# Recognition of a bacterial cupin by an antibody Fv

The target was a bacterial cupin type-2 domain-containing protein: MSTSVSIGPTLIRHEGHTPRERSSCGWRDRLISREDEAQSPAAWAHAVDIDGAKPHYHKRSTELYYVLDGEGTVSLDGKEHAVTKGSLVHIPPGVVHGAKGKMRVLVVGIPDIADDDYYLAEG

The starting binder was an antibody Fv: VH: QVQLVQSGAEVKKPGSSVKVSCKASGYTFLTREISWVRQAPGQGLEWIGGIFPFDDFANYNAKFQGRVTITVDKSTTTAYMELSSLRSEDTAVYFCAREEPLKYGTVMGVWGQGTTVTVSS VL: DIQMTQSPSSLSASVGDRVTITCKASQSIGNYVAWYQQKPGKAPKFLIYAANNLQSGVPDRFSGSGSGTDFTLTISSLQPEDFATYFCQQQFNYPWTFGQGTKLEIK

The predicted pose of the binder on its target:
């Protein structure tokens, strides 16, 4: 292809090679986020071992969950939905969500979820 | 603008307990881990444990073997560390510290002023 | 637990000197080491994360390097305000652990 494009640096990051972190949904491997400034990512992406996510919502960011392994449930505005490997869950702003089950999930936040964009449902 | 303000010095007898507070301000409390670190006189820094306020998940250094409880009060943005069964070797300055936002790996970027706990008979 | 072994335990130097402090991890931790400065009676001050990234406001005479198990903090030209105790911290996994500290004293 003969299209001229200004390309920033690329990134490959593997789960298990990043420091362990606690997150709103469990134990995460941070794969890309706004701290990767040179890449200028539009989204946040983490692999997460689910450890019982409390019901919460975001006012600005959309989340996607993609189940990498295992099975469980995702609650969406109080309704529980069974998920398994290969399930994709779309969570728009304002939707109260939580997660349960022994599963590993790719979590994508669009845009990156700011610290001040977390709201507990009973908070 | 980000501040961690700790409760005042304590003098305690062996076998008693101490509860130190750490009032946080100037940032979003819910999503950043607060750790407790102590420093005995003339010695280095020792991580006691930390808490993630979002889900109240506390993680402890095994060395303190059930003697420590770390909690938060989200309504007052305050963290607490309670250490029980005090011994003379628990005499130290106790610091709270907040995880630096937007950094890979845990770095304690903002520290409280420290609380001196003296354990003596 | 990941142990951090820091050396030397103390160091005497003059204003203008170049000093180097080392820290060794008991296992490979990538580049996930932070460095702190602590003055007497004060809380530690964060200087460097991920081995070589200076926190905003830290003078550029401070630098860090290393990966795997061996890490170095360098001060290229000591200033009077740099006399303090320095600690490394591994940023890789719980429990968070620190080196024993290096006391940097004026000669």
């Amino acid at each position: 292809m003969s299209t001229s494009v200004s390309i920033g640096p690329t990134l490959i990051r593997h789960e298990g090679h990043t420091p362990r972190e606690r997150s709103s949904c469990g134990w995460r491997d941070r794969l890309i986020s706004r701290e990767d400034e040179a890449q200028s990512p539009a989204a946040w992406a983490h692999a997460v071992d689910i450890d019982g996510a409390k019901p919460h919502y975001h006012k600005r960011s959309t989340e996607l969950y993609y189940v990498l392994d295992g099975e469980g449930t995702v609650s969406l505005d109080g309704k529980e939905h069974a998920v398994t490997k290969g399930s994709l869950v779309h969570i728009p702003p304002g939707v109260v969500h939580g997660a349960k089950g022994k599963m590993r999930v790719l979590v994508v936040g669009i845009p990156d979820i700011a610290d001040d964009d977390y709201y507990l449902a009973e908070g | 603008q980000v501040q961690l303000v700790q409760s005042g010095a304590e003098v305690k007898k062996p076998g008693s307990s101490v509860k130190v507070s750490c009032k946080a301000s100037g940032y979003t409390f819910l999503t950043r881990e607060i750790s407790w670190v102590r420093q005995a006189p003339g010695q280095g820094l020792e991580w006691i444990g930390g808490i993630f306020p979002f889900d109240d998940f506390a993680n402890y250094n095994a060395k303190f073997q059930g003697r420590v409880t770390i909690t938060v009060d989200k309504s007052t943005t305050t963290a607490y560390m309670e250490l029980s069964s005090l011994r003379s070797e628990d005499t130290a300055v106790y610091f709270c510290a907040r995880e630096e936002p937007l950094k890979y790996g845990t770095v304690m970027g903002v520290w409280g002023q420290g609380t001196t706990v003296t354990v003596s008979s | 637990d990941i142990q951090m072994t820091q050396s030397p335990s103390s160091l005497s130097a003059s204003v203008g000197d170049r000093v180097t402090i080392t820290c060794k991890a008991s296992q490979s931790i990538g580049n996930y080491v932070a460095w702190y400065q602590q003055k007497p009676g004060k809380a530690p001050k964060f200087l460097i994360y991920a081995a070589n990234n200076l926190q905003s406001g830290v003078p550029d005479r401070f630098s860090g390097s290393g990966s795997g198990t061996d890490f170095t903090l360098t001060i290229s030209s000591l200033q009077p305000e740099d006399f303090a105790t320095y600690f490394c911290q591994q940023q890789f996994n719980y429990p968070w652990t620190f080196g024993q500290g290096t006391k940097l004293e004026i000669k």

The site consisted mostly of loops, with charged residues interspersed among aromatic and aliphatic ones. Heavy-chain CDR-H1 met target Asp115, Tyr118 and Leu120, while CDR-H2 reached from the last two across to Arg22 and Trp27. CDR-H3 lay near target Arg30 and Asp36, and the light chain covered Pro19. Numbering is sequential along each chain.

All structures and the effects of all replacements were predicted by computer, not measured. Each mutant was compared with the parent sequence, the best design up to that point.

## The CDR-H2 aromatics and surrounding loops

The first mutant combined heavy-chain F54H and L102R, and predicted binding was greatly reduced. In CDR-H2, Phe54 had rested against target Ser24, His56, Tyr118 and Leu120, whereas Leu102 in CDR-H3 had only grazed target Arg30 and Glu35. The mutant could not be placed reliably on the target. A smaller, more polar ring may have suited the patch poorly, but the new arginine could also have been responsible.

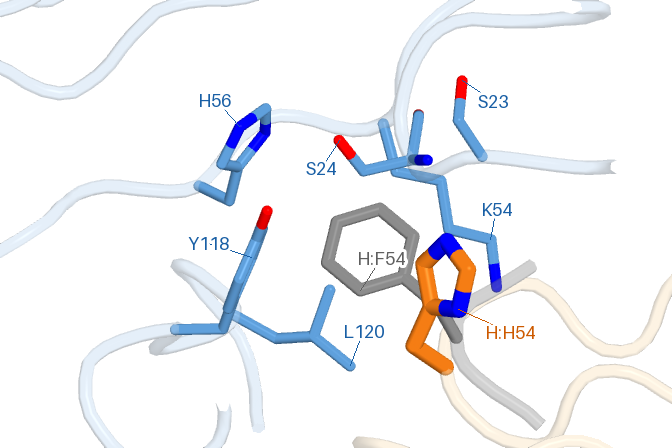
Heavy-chain F54H is overlaid on the parent pose near target His56, Tyr118 and Leu120, with the old side chain gray, the new one orange and target residues blue. Throughout, dashed lines are the polar contacts of just the one model drawn; some don't hold up in repeat predictions, and the text doesn't count them.

Heavy-chain G105V made the antibody less likely to bind, by the model. This CDR-H3 glycine had lain just within reach of target Pro19 and Glu21, and no dependable pose emerged with valine. A branched side chain may have crowded the site or restricted a backbone shape that glycine allowed.

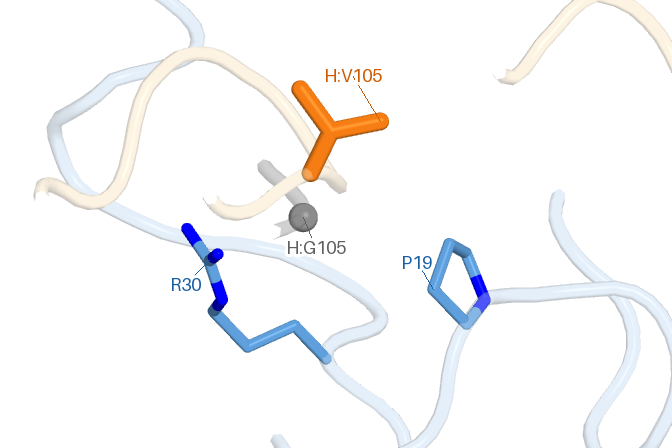
Heavy-chain G105V is shown with target Pro19 and Arg30.

With heavy-chain F54Y and L102V, predicted binding was sharply reduced. Tyrosine added a hydroxyl to the ring that had met target Tyr118 and Leu120, and valine shortened a marginal CDR-H3 residue. Burying a hydroxyl without a partner is costly, although the uncertain pose and paired replacements left that explanation tentative.

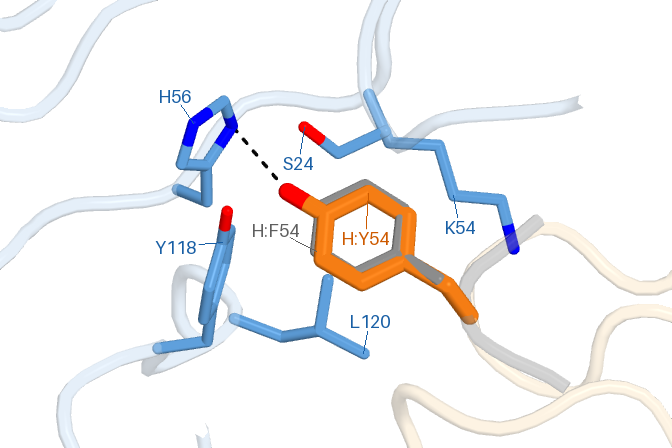
Heavy-chain F54Y is shown among target Ser24, His56, Tyr118 and Leu120.

The mutant carrying heavy-chain L30I and light-chain F92G was much less likely to bind, by the model. Leu30 in CDR-H1 had touched target Tyr118 and Leu120. Phe92 in CDR-L3 had covered target Pro19 and shared a backbone hydrogen bond with Arg20. No reliable complex was obtained, and either the altered branching or the lost ring could have spoiled the fit.

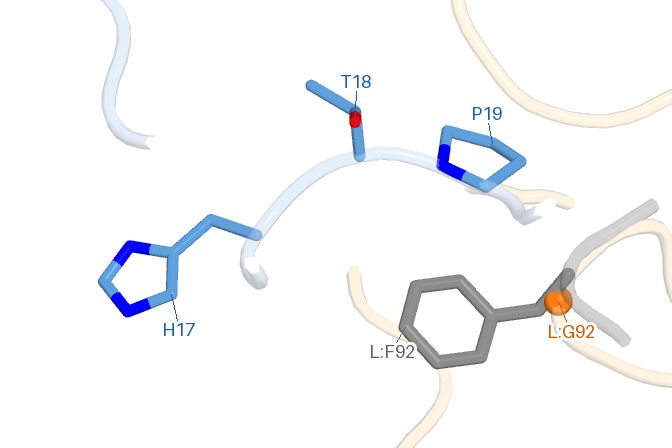
Light-chain F92G is overlaid on the parent pose beside target His17, Thr18 and Pro19.

Heavy-chain F54S alone greatly reduced predicted binding. Serine is too small to span the surface that phenylalanine had covered, and the antibody's placement became uncertain. Together with the histidine and tyrosine mutants, this suggested a need for a large, nonpolar side chain here.

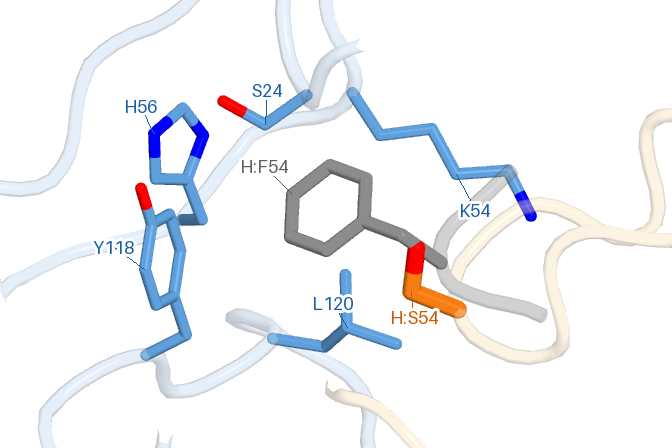
Heavy-chain F54S is overlaid on the parent pose near target His56, Tyr118 and Leu120.

When heavy-chain F52Y and F57W were combined, predicted binding was strongly reduced. Both CDR-H2 rings had leaned on target Arg22, with Phe52 also meeting Ser23 and Phe57 meeting Trp27. Extra bulk around the arginine may have been unwelcome, but there was no trustworthy pose to show it. The starting design remained the parent sequence.

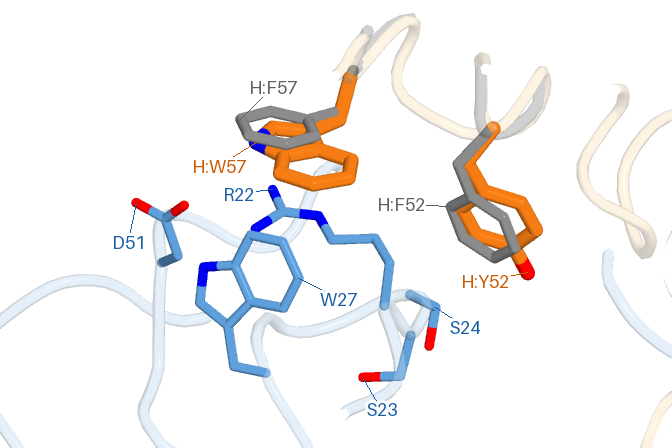
Heavy-chain F52Y and F57W are overlaid on the parent pose around target Arg22, Ser23 and Trp27.

## CDR-H3 and the surface around target Arg30

Heavy-chain P101K greatly improved predicted binding and was carried forward. Proline had made only glancing contact with target Glu35 and Asp115, whereas lysine lay against Glu21. Heavy-chain Thr28 meanwhile lost its contact with target Asp115. A long, positive side chain plausibly suited the acidic neighbor, although no salt bridge appeared, and removing proline may also have let the loop settle differently.

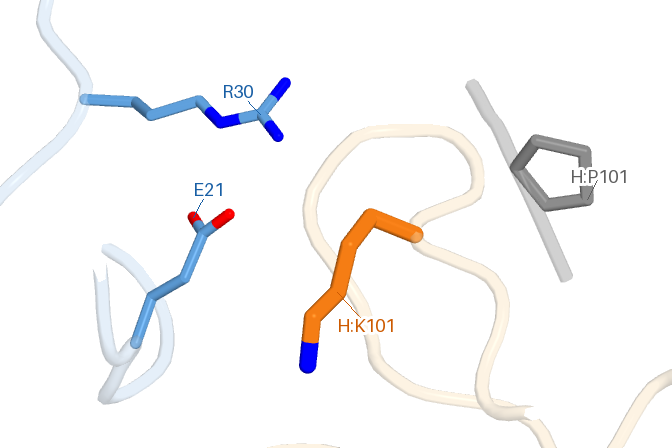
Heavy-chain P101K is shown near target Glu21 and Arg30, with the earlier binder overlaid on the new pose.

Against this new parent sequence, heavy-chain Y104W reduced predicted binding. Tyr104 had nestled among target Arg30, Ser33, Glu35 and Asp36, hydrogen bonding to Ser33 and Asp36. Tryptophan spread over target Arg13, Arg30, Leu31, Ile32 and Asp36 without those bonds, and the backbone of heavy-chain Lys103 lost its bond to target Glu35. The broader ring apparently did not repay the loss of polar contacts.

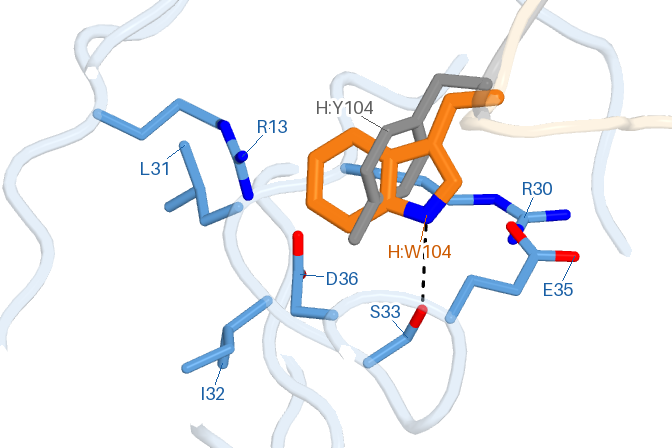
Heavy-chain Y104W is shown with target Arg13, Arg30, Ser33 and Asp36.

Heavy-chain K101P with light-chain N52S left the antibody far less likely to bind, by the model. The restored proline gave up target Glu21, though its backbone bonded to Arg30, and heavy-chain Tyr104 lost its contact with target Arg30 and its bonds to Ser33. Light-chain position 52, in CDR-L2, made no lasting contact in either form, so the return to proline was the likelier cause.

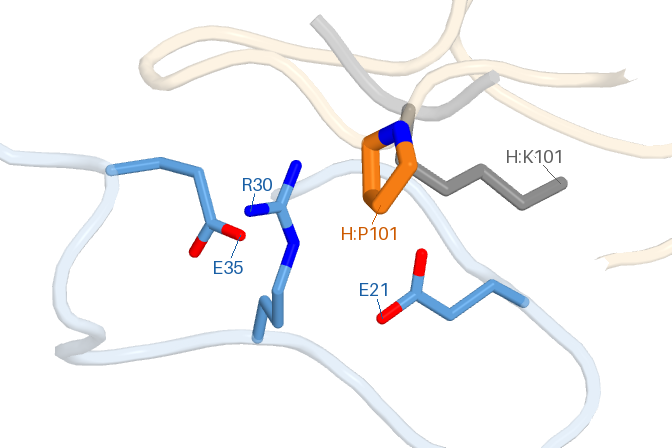
Heavy-chain K101P is shown with target Glu21, Arg30 and Glu35.

For the heavy-chain F52S and K101R mutant, predicted binding was reduced. Arg101 formed a salt bridge with target Asp115 in place of the Glu21 contact, but Ser52 no longer held target Arg22 and Ser23. Heavy-chain Leu30 and Thr31 also came away from the target's Tyr118 patch. The lost packing may have outweighed the new ion pair, though arginine was not tested alone.

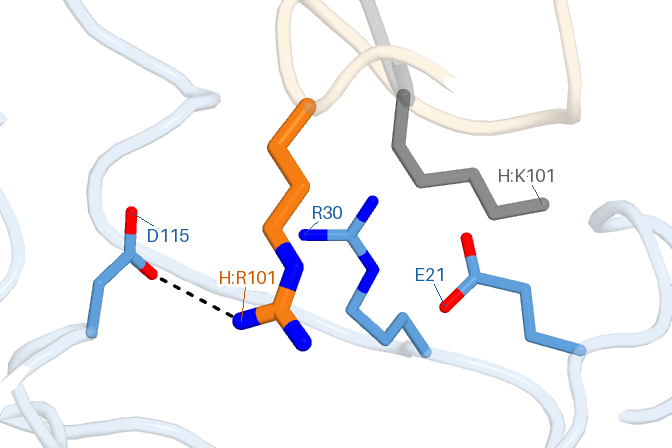
Heavy-chain K101R is shown with target Glu21, Arg30 and Asp115.

## Polar contacts of the heavy-chain loops

The single replacement heavy-chain D55N greatly reduced predicted binding. Asp55 in CDR-H2 had formed a salt bridge with target Arg22. Asparagine still touched target Lys54 but traded the bridge for a hydrogen bond to the Ser23 backbone, and contacts shifted in CDR-H1 and CDR-H3. Because the two side chains are nearly the same shape, the result pointed to the negative charge.

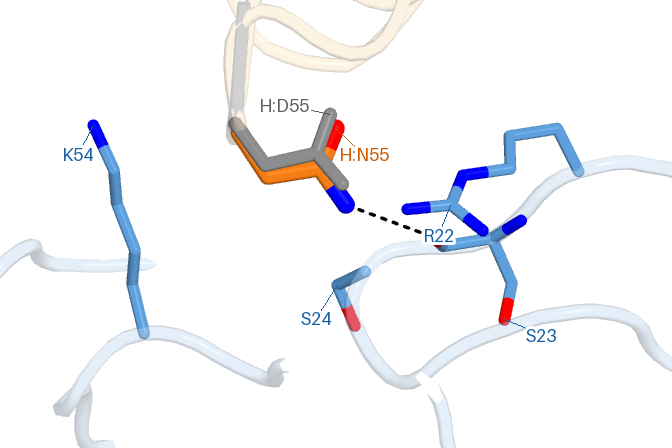
Heavy-chain D55N is shown with target Arg22, Ser23 and Lys54.

Pairing heavy-chain D55G with light-chain Y32W gave a mutant that was less likely to bind, by the model. Gly55 lost the bridge to target Arg22 and bonded through its backbone to Lys54, while heavy-chain Leu30 left target Tyr118 and Leu120. In CDR-L1, Trp32 stayed on target Pro19 and added a hydrogen bond to the His17 backbone. That gain may explain why the penalty was milder than for D55N, but the two replacements were not separated.

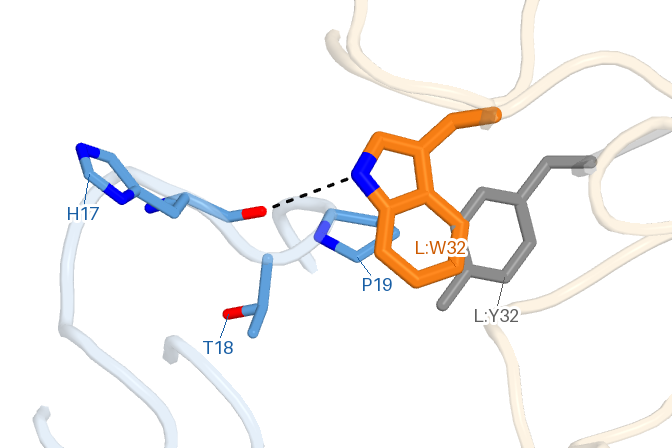
Light-chain Y32W is shown beside target His17, Thr18 and Pro19.

Heavy-chain Y104R and light-chain Q91F together reduced predicted binding. Arg104 kept none of the tyrosine's contacts and found no stable partner, perhaps because target Arg30 offset the attraction of the nearby acids. Heavy-chain Lys101 also left target Glu21. In CDR-L3, position 91 merely brushed target Pro19 before and after, making the heavy-chain replacement the more plausible cause.

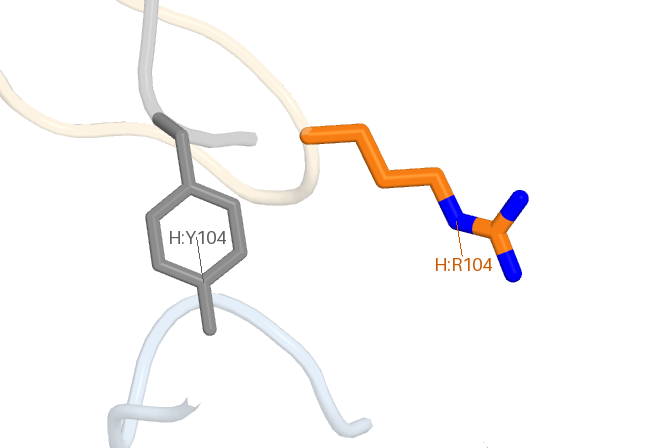
Heavy-chain Y104R is shown with the earlier binder overlaid on the new pose and no target residue near enough to draw.

## The patches at target Pro19, Tyr118 and Trp27

With heavy-chain T31I and light-chain F92W, predicted binding was improved, and both replacements entered the parent sequence. Ile31 in CDR-H1 kept target Tyr118 and added Asp115, which heavy-chain Thr28 also regained. Trp92 retained target Thr18 and Pro19 and the backbone bond to Arg20, while extending to His17. Both side chains thus enlarged an existing contact, and either could have supplied the gain.

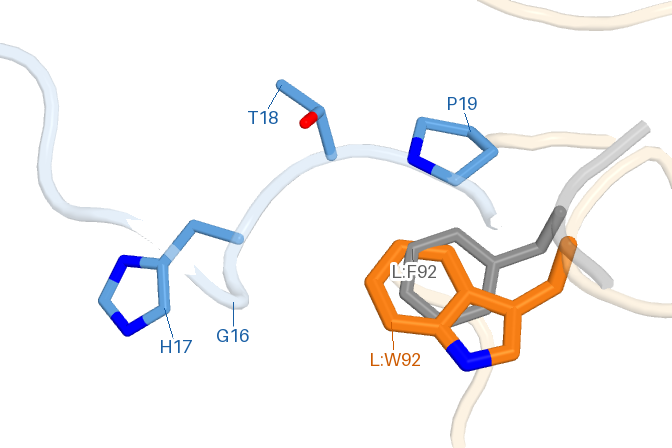
Light-chain F92W is shown along target Gly16, His17, Thr18 and Pro19.

Heavy-chain F57Y and E99L made the antibody more likely to bind, by the model, and both were kept. Tyr57 met target Arg22 and Trp27 just as phenylalanine had, and position 99 in CDR-H3 had no persistent target contact in either form. Heavy-chain Lys101 moved from target Glu21 to Arg30, near the like charge of Arg28. These contacts did not explain the improvement, although removing the glutamate may have reshaped the loop.

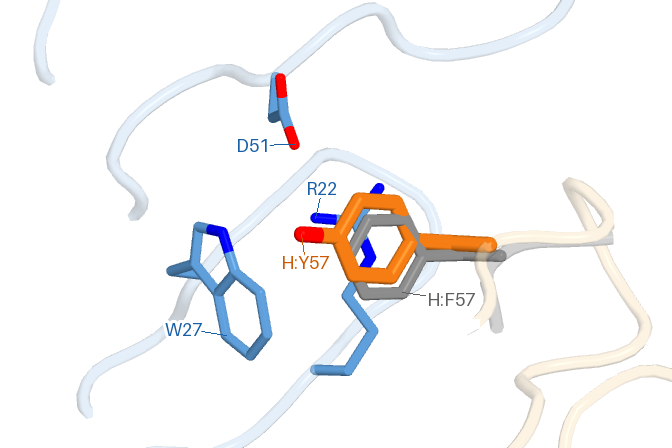
Heavy-chain F57Y is shown with target Arg22, Trp27 and Asp51.

## The interface as a whole

The best design carried heavy-chain T31I, F57Y, E99L and P101K with light-chain F92W. Its modelled interface was well defined, and predicted binding was greatly improved over the start.

Its sequence was: VH: QVQLVQSGAEVKKPGSSVKVSCKASGYTFLIREISWVRQAPGQGLEWIGGIFPFDDYANYNAKFQGRVTITVDKSTTTAYMELSSLRSEDTAVYFCARLEKLKYGTVMGVWGQGTTVTVSS VL: DIQMTQSPSSLSASVGDRVTITCKASQSIGNYVAWYQQKPGKAPKFLIYAANNLQSGVPDRFSGSGSGTDFTLTISSLQPEDFATYFCQQQWNYPWTFGQGTKLEIK

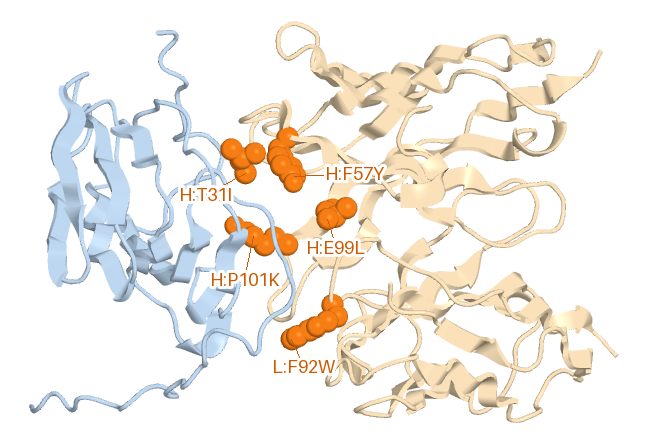
The final complex is shown with the target pale blue, the binder pale orange and the side chains that differ from the start as orange spheres.

The predictions favored a binder that combined broad, nonpolar contacts with a specific ion pair. The clearest preferences in CDR-H2 were phenylalanine at heavy-chain 54, against target His56 and Leu120, and a negative charge at heavy-chain 55, facing target Arg22. Paired replacements gave less direct support for aromatic rings at heavy-chain 52 and 57, aliphatic residues at heavy-chain 30 and 31 over target Tyr118, and a large ring at light-chain 92 over target Pro19.

In heavy-chain CDR-H3, the predictions favored lysine over proline at 101, tyrosine at 104 and glycine at 105. The reasons were less secure here, since the loop's contacts shifted and Tyr104 was no longer among the contacting residues in the final model. The heavy-chain changes to avoid were a small or polar residue at 54, a neutral one at 55, and added bulk at 104 or 105.